Designing a minibinder for a PRC-barrel domain

How does a small helical protein hold on to a surface where hydrophobic side chains, acidic groups and exposed backbone lie side by side? This site, on a PRC-barrel domain containing protein from Alphaproteobacteria, poses that problem: covering its nonpolar patches also takes water away from their polar neighbours.

The target sequence: MDHSKHVRLTPTELIPQNLEGAAVFGPHNEKIGIVSQLHGTGPDSRVVVDVDLHSMLGAGAKPVALPISNLDFMRDNDGSVHAVTSWTKEQLSEQPDHRGF

The starting minibinder, 92 residues long: SPAAAQAEVERDFRRLFRLIRRAARRGEPFDGEAARAYRRLLRRLRRLRMPVSPAFRRVMRELRRANRAGQLSNAAKARMLGMFYLRNVIPQ

Here is the predicted structure of the unmutated complex.
Amino acid sequence: MDHSKHVRLTPTELIPQNLEGAAVFGPHNEKIGIVSQLHGTGPDSRVVVDVDLHSMLGAGAKPVALPISNLDFMRDNDGSVHAVTSWTKEQLSEQPDHRGF
Amino acid sequence: SPAAAQAEVERDFRRLFRLIRRAARRGEPFDGEAARAYRRLLRRLRRLRMPVSPAFRRVMRELRRANRAGQLSNAAKARMLGMFYLRNVIPQ
């Protein structure tokens, strides 16, 4: 995927309606997971990513909470939102499971 | 075109995902808006005659079965749908 053609979301666009369901890509365009939740507003917001650990579909997803600053949200030509992160799936697998806010 | 059809499925998927997540956060049952979004996605797939993999058919059967039986939380439904979407709809 060529992210250079995509427009970054403005801070006012960082709302649950735009972010939930967005695919998350890591280094080398690795498919990491899906955004499942946005908690809070502004720069202290946190995002839960259901990380794909390649087990049974939903049973293998690992929910990981990250600061929103760790994700770069952008919009493609069709209006679909996705995120890019420098975190690898391995690094995310080492984080605590998100249990709730 | 195939690209336009794909985009429509992705929009319907994203709407359904968000509605299930909202119900999960609120502790609410799978309700009319989410149920309508689910039916819309199914109608679109049939109308567009999109090829479906055996994995997709299995996921959809499992979601429908679990929903009828009340055996899958809305959070679990959303995760299952999300992992299917990531693996099978999002291009590599």

Every structure and every shift in binding described here is computed, and none is measured. Each round alters the current lead, the best design so far, which at first is the starting binder.

Round 1. Q: In which direction does F17Q push predicted binding? A: Downward. In helix 1, the binder's F17 rests against target E20, G21, I34 and S36, whereas glutamine only grazes G21 and I34. Binder R14 and R18 lose contacts too, so the broad ring probably helps seat the whole helix.

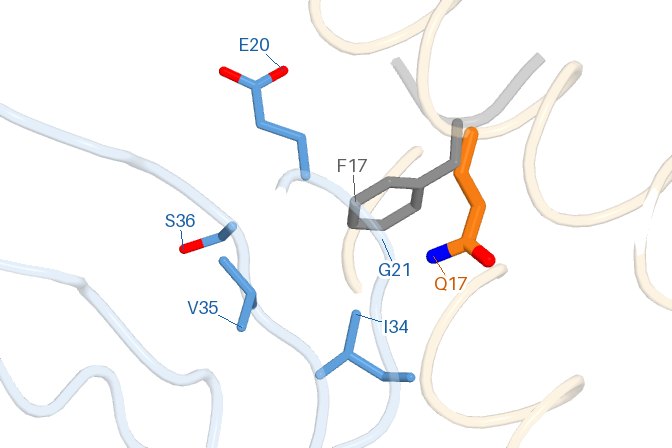
F17Q near target E20, G21, I34 and S36, with the old side chain gray, the new one orange and target residues blue. The close-ups each come from a single predicted structure, whose polar contacts are dashed; the discussion ignores those that don't recur across predictions.

Round 2. Q: Could L86E cost the binder some of its modelled grip? A: Yes, a great deal. From helix 4, binder L86 nestles among target K31, G33, I34 and D52, and its backbone hydrogen-bonds to K31. With glutamate, no reliable binding arrangement emerges, plausibly because a charge would be buried beside the acidic D52.

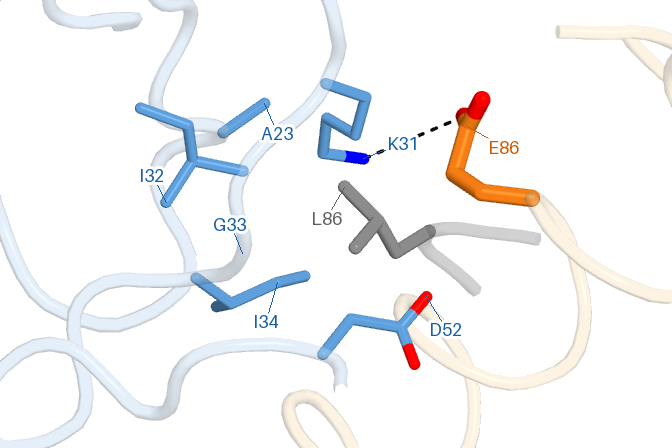
L86E among target K31, G33, I34 and D52.

Round 3. Q: Is the L86F variant expected to bind worse? A: Yes, far worse. Phenylalanine is hydrophobic like leucine, yet the binder can no longer be placed with confidence. The spot over target G33 and I34 appears to select for shape as well.

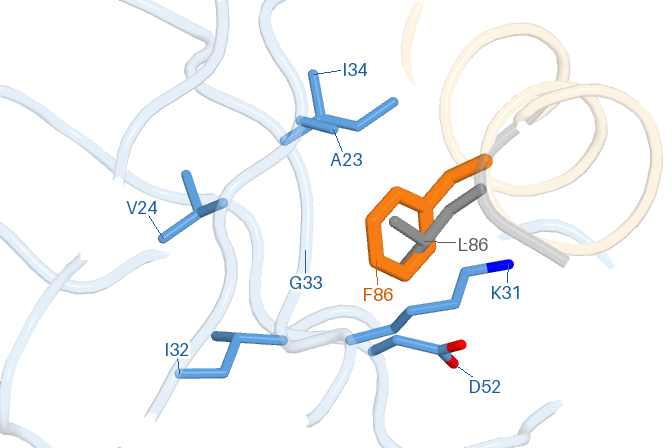
L86F beside target K31, G33, I34 and D52.

Round 4. Q: Which way does R21P move predicted binding? A: Sharply downward. Binder R21, in helix 1, touches target S36 and hydrogen-bonds to its backbone. Proline cannot donate that bond and tends to kink a helix, and either could explain why the variant finds no dependable position.

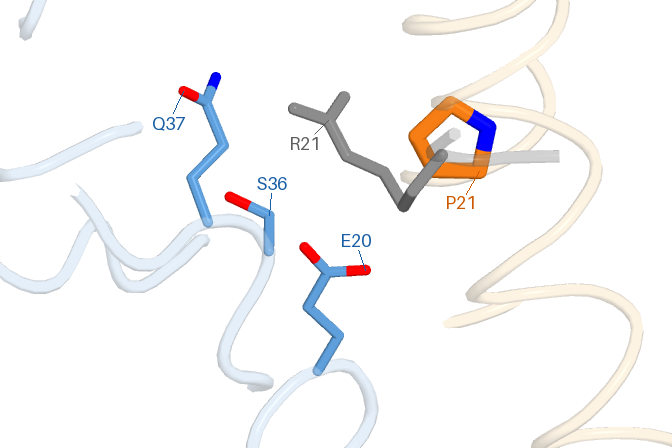
R21P near target E20, S36 and Q37.

Round 5. Q: Could R79H loosen the computed grip? A: Yes, severely. In helix 4, binder R79 lies against target D50; with histidine, the arrangement of the complex becomes uncertain. A long, positive side chain presumably suits this acidic neighbour better than a short, mostly neutral ring.

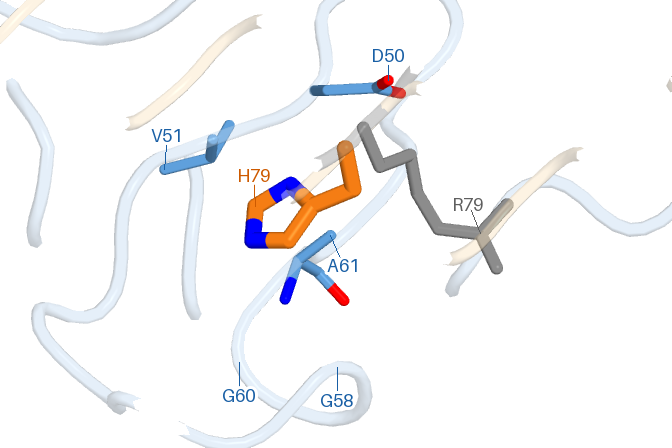
R79H near target D50, G58 and A61.

Round 6. Q: Is the R87F variant predicted to bind worse? A: Yes, much worse. Binder R87, in helix 4, forms a salt bridge with target D52, hydrogen-bonds to the backbone of S55 and leans on L57. Phenylalanine can supply neither polar interaction, a likely reason that no convincing complex forms.

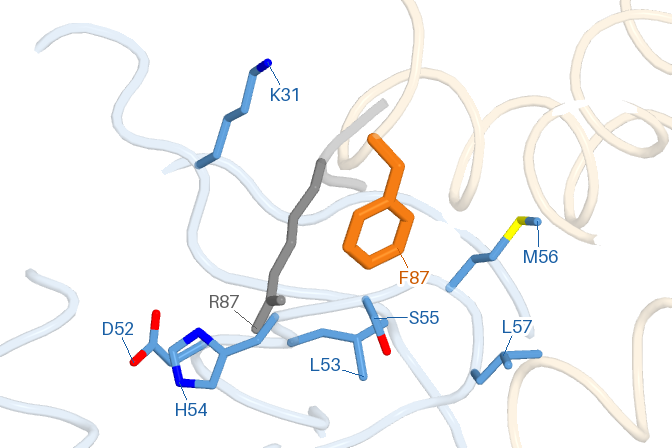
R87F facing target D52, S55 and L57.

Round 7. Q: In which direction does L86D push modelled binding? A: Far downward. Leucine's seat on target G33 and I34 gives way to no trustworthy placement. As with glutamate, the probable trouble is lost hydrophobic contact together with an acid close to target D52.

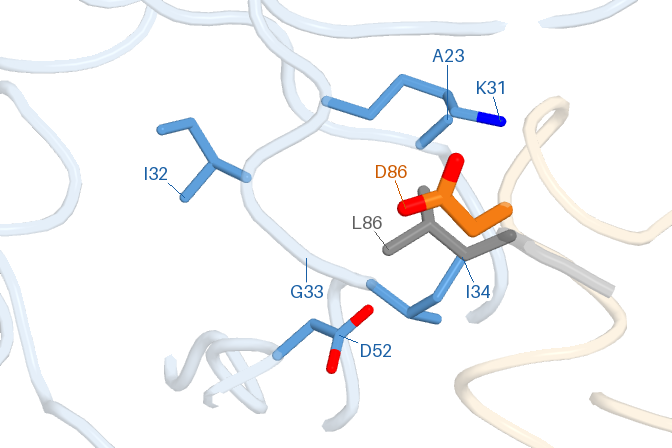
L86D, laid onto the earlier design's pose, with target K31, G33, I34 and D52.

Round 8. Q: Could M80Q+L86Y+R87F weaken the predicted hold? A: Yes, greatly. All three sit in helix 4, where binder M80 and R87 meet target L57 and binder L86 covers target I34. The variant's contacts are too uncertain to read. R87F is already damaging alone, but the shares of blame cannot be separated here.

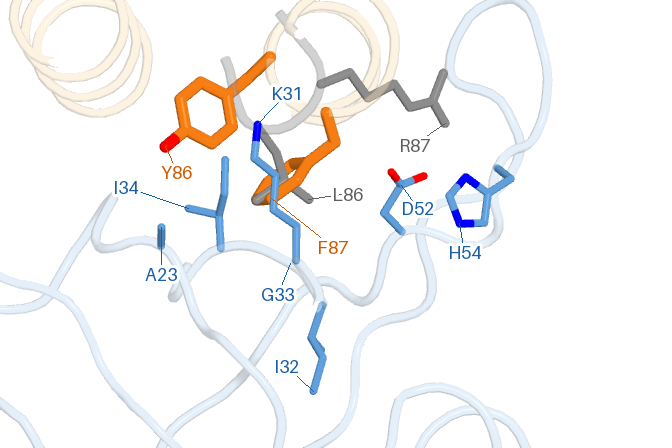
R87F and L86Y with target K31, I34, D52 and H54.

Round 9. Q: Should we expect the R14I variant to bind worse? A: Yes, the prediction is worse. From helix 1, binder R14 hydrogen-bonds to the backbone of target N18 and V81 while lying across G21 and A22. Isoleucine merely brushes target E20, apparently lacking both the reach and the donor groups this position uses.

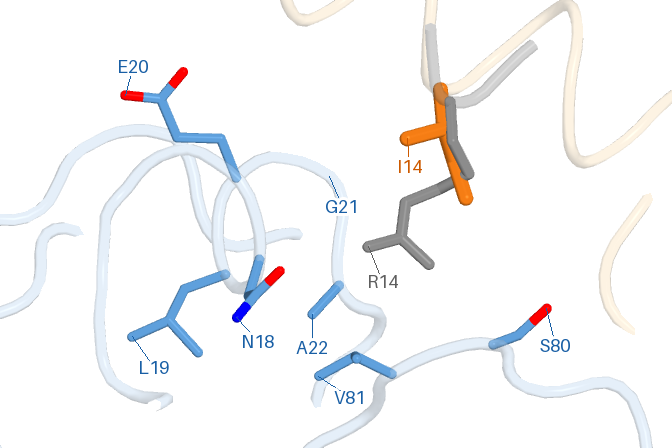
R14I near target N18, E20, G21, A22 and V81.

Round 10. Q: Where does M80Q alone take predicted binding? A: Downward. Binder M80 touches target L57, while glutamine makes no lasting contact, and binder V59 loses L57 too. Binder R87 picks up target H54, but that seems not to repay the lost hydrophobic contact.

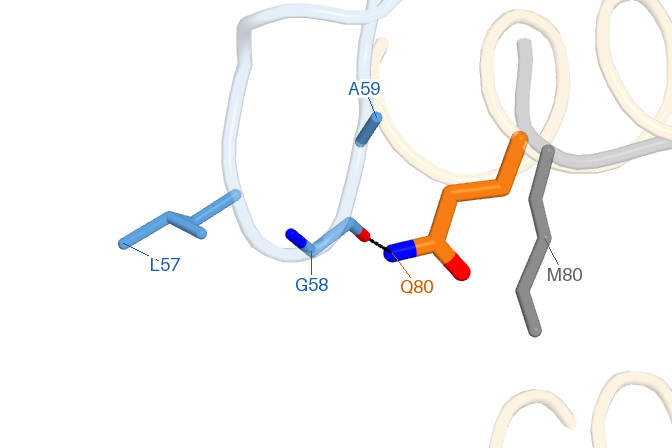
M80Q beside target L57, G58 and A59.

Round 11. Q: Could V59T cost the binder some modelled grip? A: No, the grip tightens. In helix 3, binder V59 touches target L57; threonine has no consistent partner here, while binder M80 gains contact with target G58. These contacts do not clearly explain the gain. V59T is carried forward in the current lead.

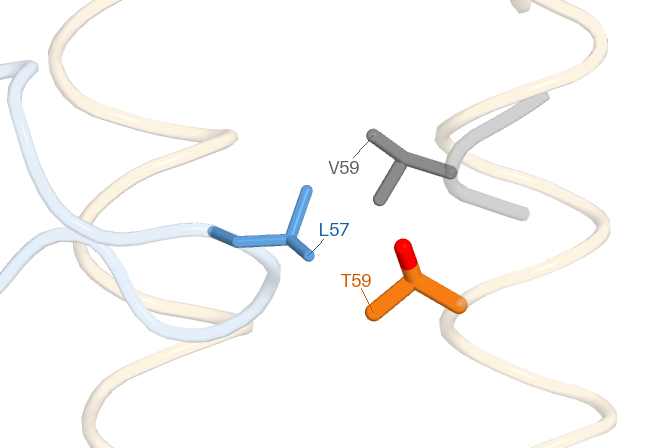
V59T with target L57.

Round 12. Q: Is the L86S variant predicted to bind worse? A: Yes, by a wide margin. Serine is too small and polar to reproduce leucine's contact with target G33 and I34, and the binder has no well-defined placement. Since serine is neutral, charge is unlikely to be the whole story at this position.

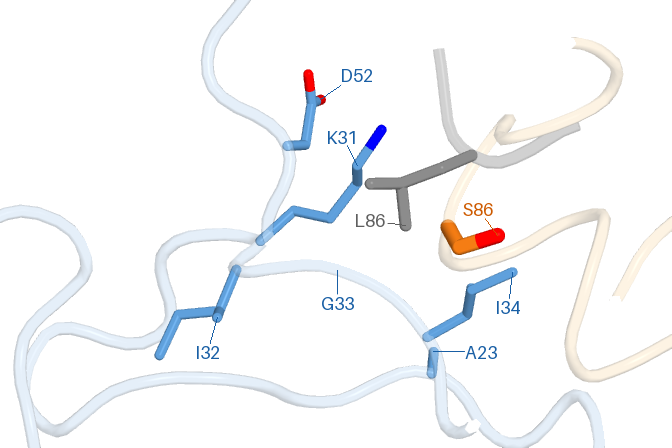
L86S among target K31, G33, I34 and D52.

Round 13. Q: In which direction does I90V push computed binding? A: Upward. In the binder's closing loop, valine keeps isoleucine's contacts with target A23, F25 and K31, including the backbone hydrogen bond to K31. Binder Q92 gains a backbone hydrogen bond to target N29, so the smaller side chain may let the tail settle closer. I90V joins the current lead.

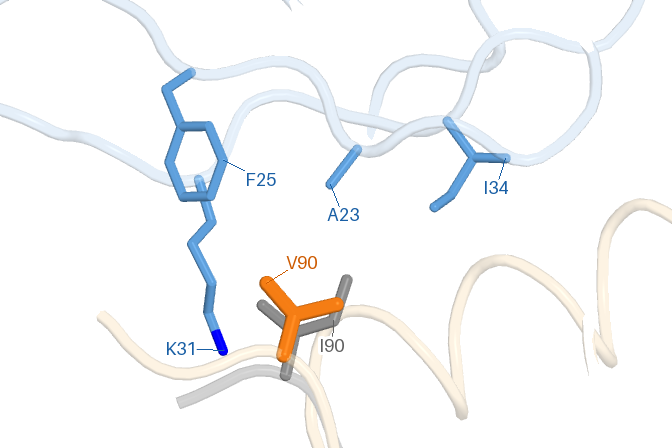
I90V against target A23, F25 and K31.

Round 14. Q: Could F13Y+A23L+R87H loosen the predicted grip? A: No, it tightens. In helix 1, binder Y13 keeps phenylalanine's contact with target G21 and adds a hydrogen bond to its backbone, while binder position 23 has no steady partner before or after. Binder H87 replaces the salt bridge to target D52 with a hydrogen bond, a polar link that phenylalanine cannot offer. The tail loses its contacts with target A23 and N29. No single change can claim the gain, and all three enter the current lead.

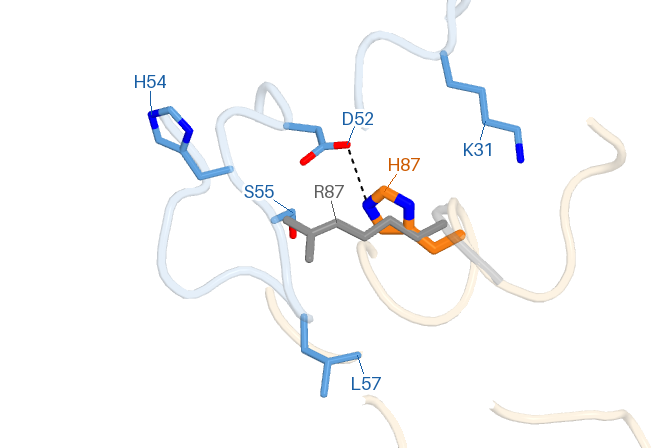
R87H near target D52, H54 and S55.

Round 15. Q: Is the Y85L variant expected to bind worse? A: Yes, far worse. Either residue at this helix 4 position touches target I34, but with leucine, binder Y13 loses target G21 and binder E10 loses target S80. The tyrosine may therefore help hold helix 1 in place.

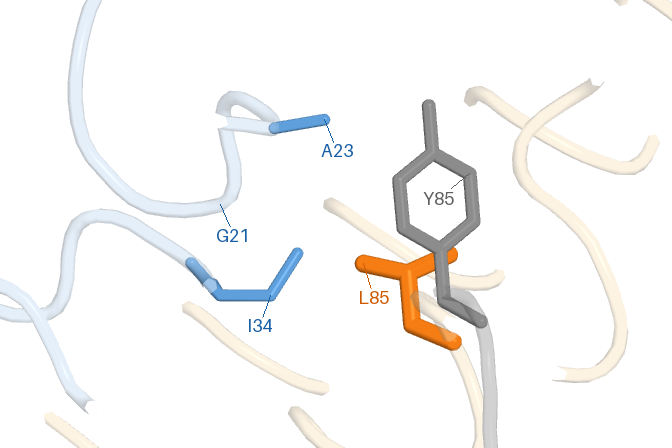
Y85L near target G21, A23 and I34.

Round 16. Q: Which way does A3S push predicted binding? A: Nowhere; it stays about level. At the start of helix 1, alanine and serine alike only skim target D78, so there seems little to gain or lose. The current lead stands.

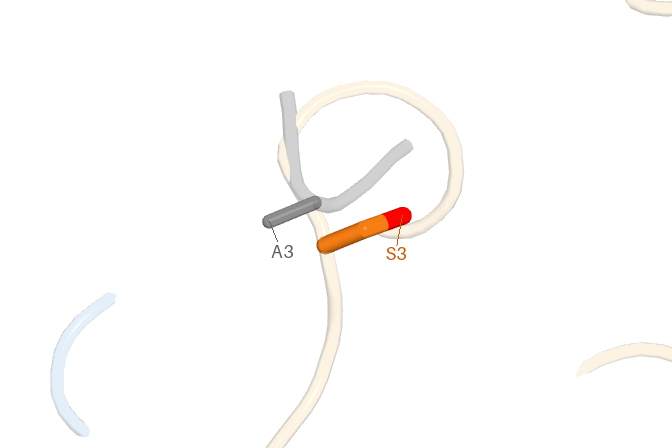
A3S, with no target residue close enough to be drawn.

Round 17. Q: Could A7R cost some of the modelled grip? A: No, it stays much as before. Binder A7, in helix 1, has no regular partner, whereas arginine reaches target D78 and forms a salt bridge. Perhaps that pairing barely repays the cost of shedding water and ordering a flexible side chain. The change is not kept.

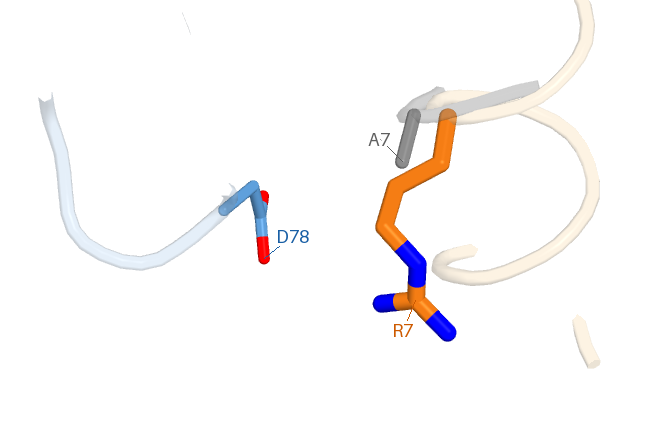
A7R with target D78.

Round 18. Q: Is the Y13F+L86I+Q92F variant predicted to bind worse? A: Yes, much worse. Binder F13 gives up the hydrogen bond to target G21, though it gains contact with I34. Binder I86 trades target D52 for A23, and binder Y85 slips off target I34. In the tail, F92 reaches target M1 and F25 and makes a backbone hydrogen bond to K31, which glutamine hardly meets. These additions apparently fail to compensate, though no one change can be blamed.

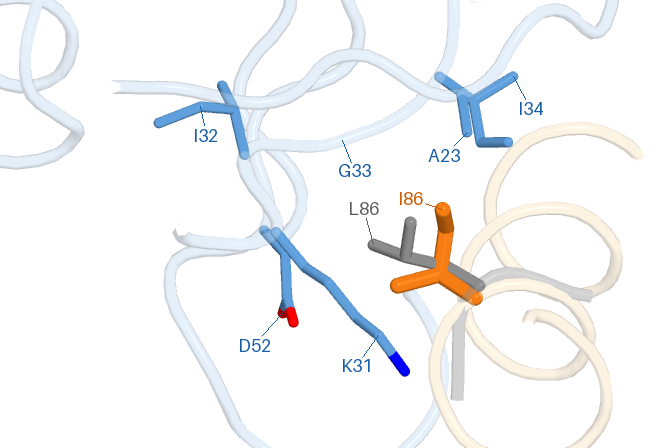
L86I among target A23, K31, I34 and D52.

Round 19. Q: In which direction does F17I+M50H+L86Y push computed binding? A: Steeply downward. Binder I17 only grazes target E20 and G21, losing the ring's contacts with I34 and S36. Binder Y86 adds a hydrogen bond to the backbone of target K31 but loses D52, and the binder's loop position 50 has no stable target contact either way. Earlier rounds cast suspicion on positions 17 and 86, without isolating these particular changes.

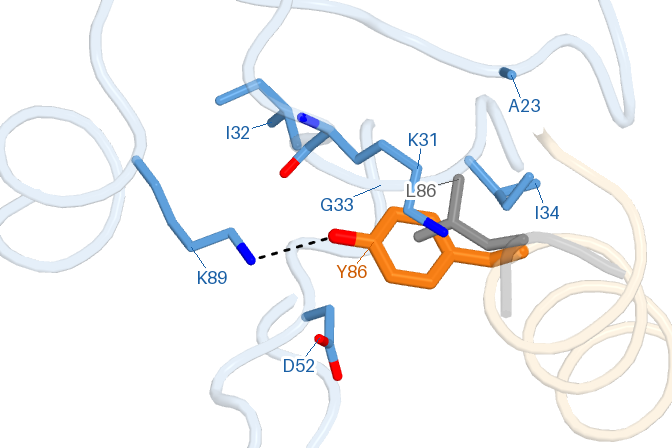
L86Y beside target K31, G33, I34 and D52.

The best design overall comes from round 14, carries F13Y+A23L+V59T+R87H+I90V, and is predicted to bind far better than the start, in a confidently modelled complex.

Its sequence: SPAAAQAEVERDYRRLFRLIRRLARRGEPFDGEAARAYRRLLRRLRRLRMPVSPAFRRTMRELRRANRAGQLSNAAKARMLGMFYLHNVVPQ

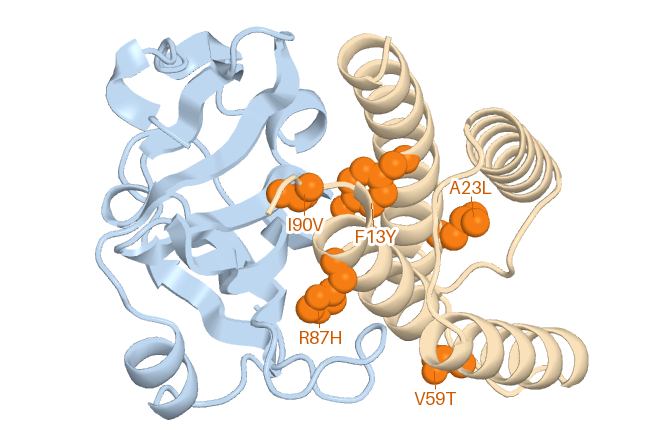
The whole final complex, with the target pale blue, the binder pale orange and side chains that differ from the start as orange spheres.

So what does this target want? The predictions favor well-fitted hydrophobic cover around its G21, G33 and I34, supplied by the binder's aromatic F17 and Y85 and by leucine at 86. Binder M83 shares that surface but is never varied.

Around this centre, they favor hydrogen-bond donors for the target's backbone and acids: arginine at binder positions 14, 21 and 79, and arginine or histidine at 87 to meet target D52. Binder Y13 also bonds to the target's backbone, although it and H87 are favored only as part of a combination. At the binder's edges, valine is preferred at 90, threonine at 59 (which does touch target L57 in the final model) and methionine over glutamine at 80.

The predictions argue against acidic, small polar or aromatic residues at binder position 86, proline at 21, phenylalanine at 87, and removing the rings at 17 or 85. They show no clear reward for the changes tried near target D78, even when a new salt bridge forms.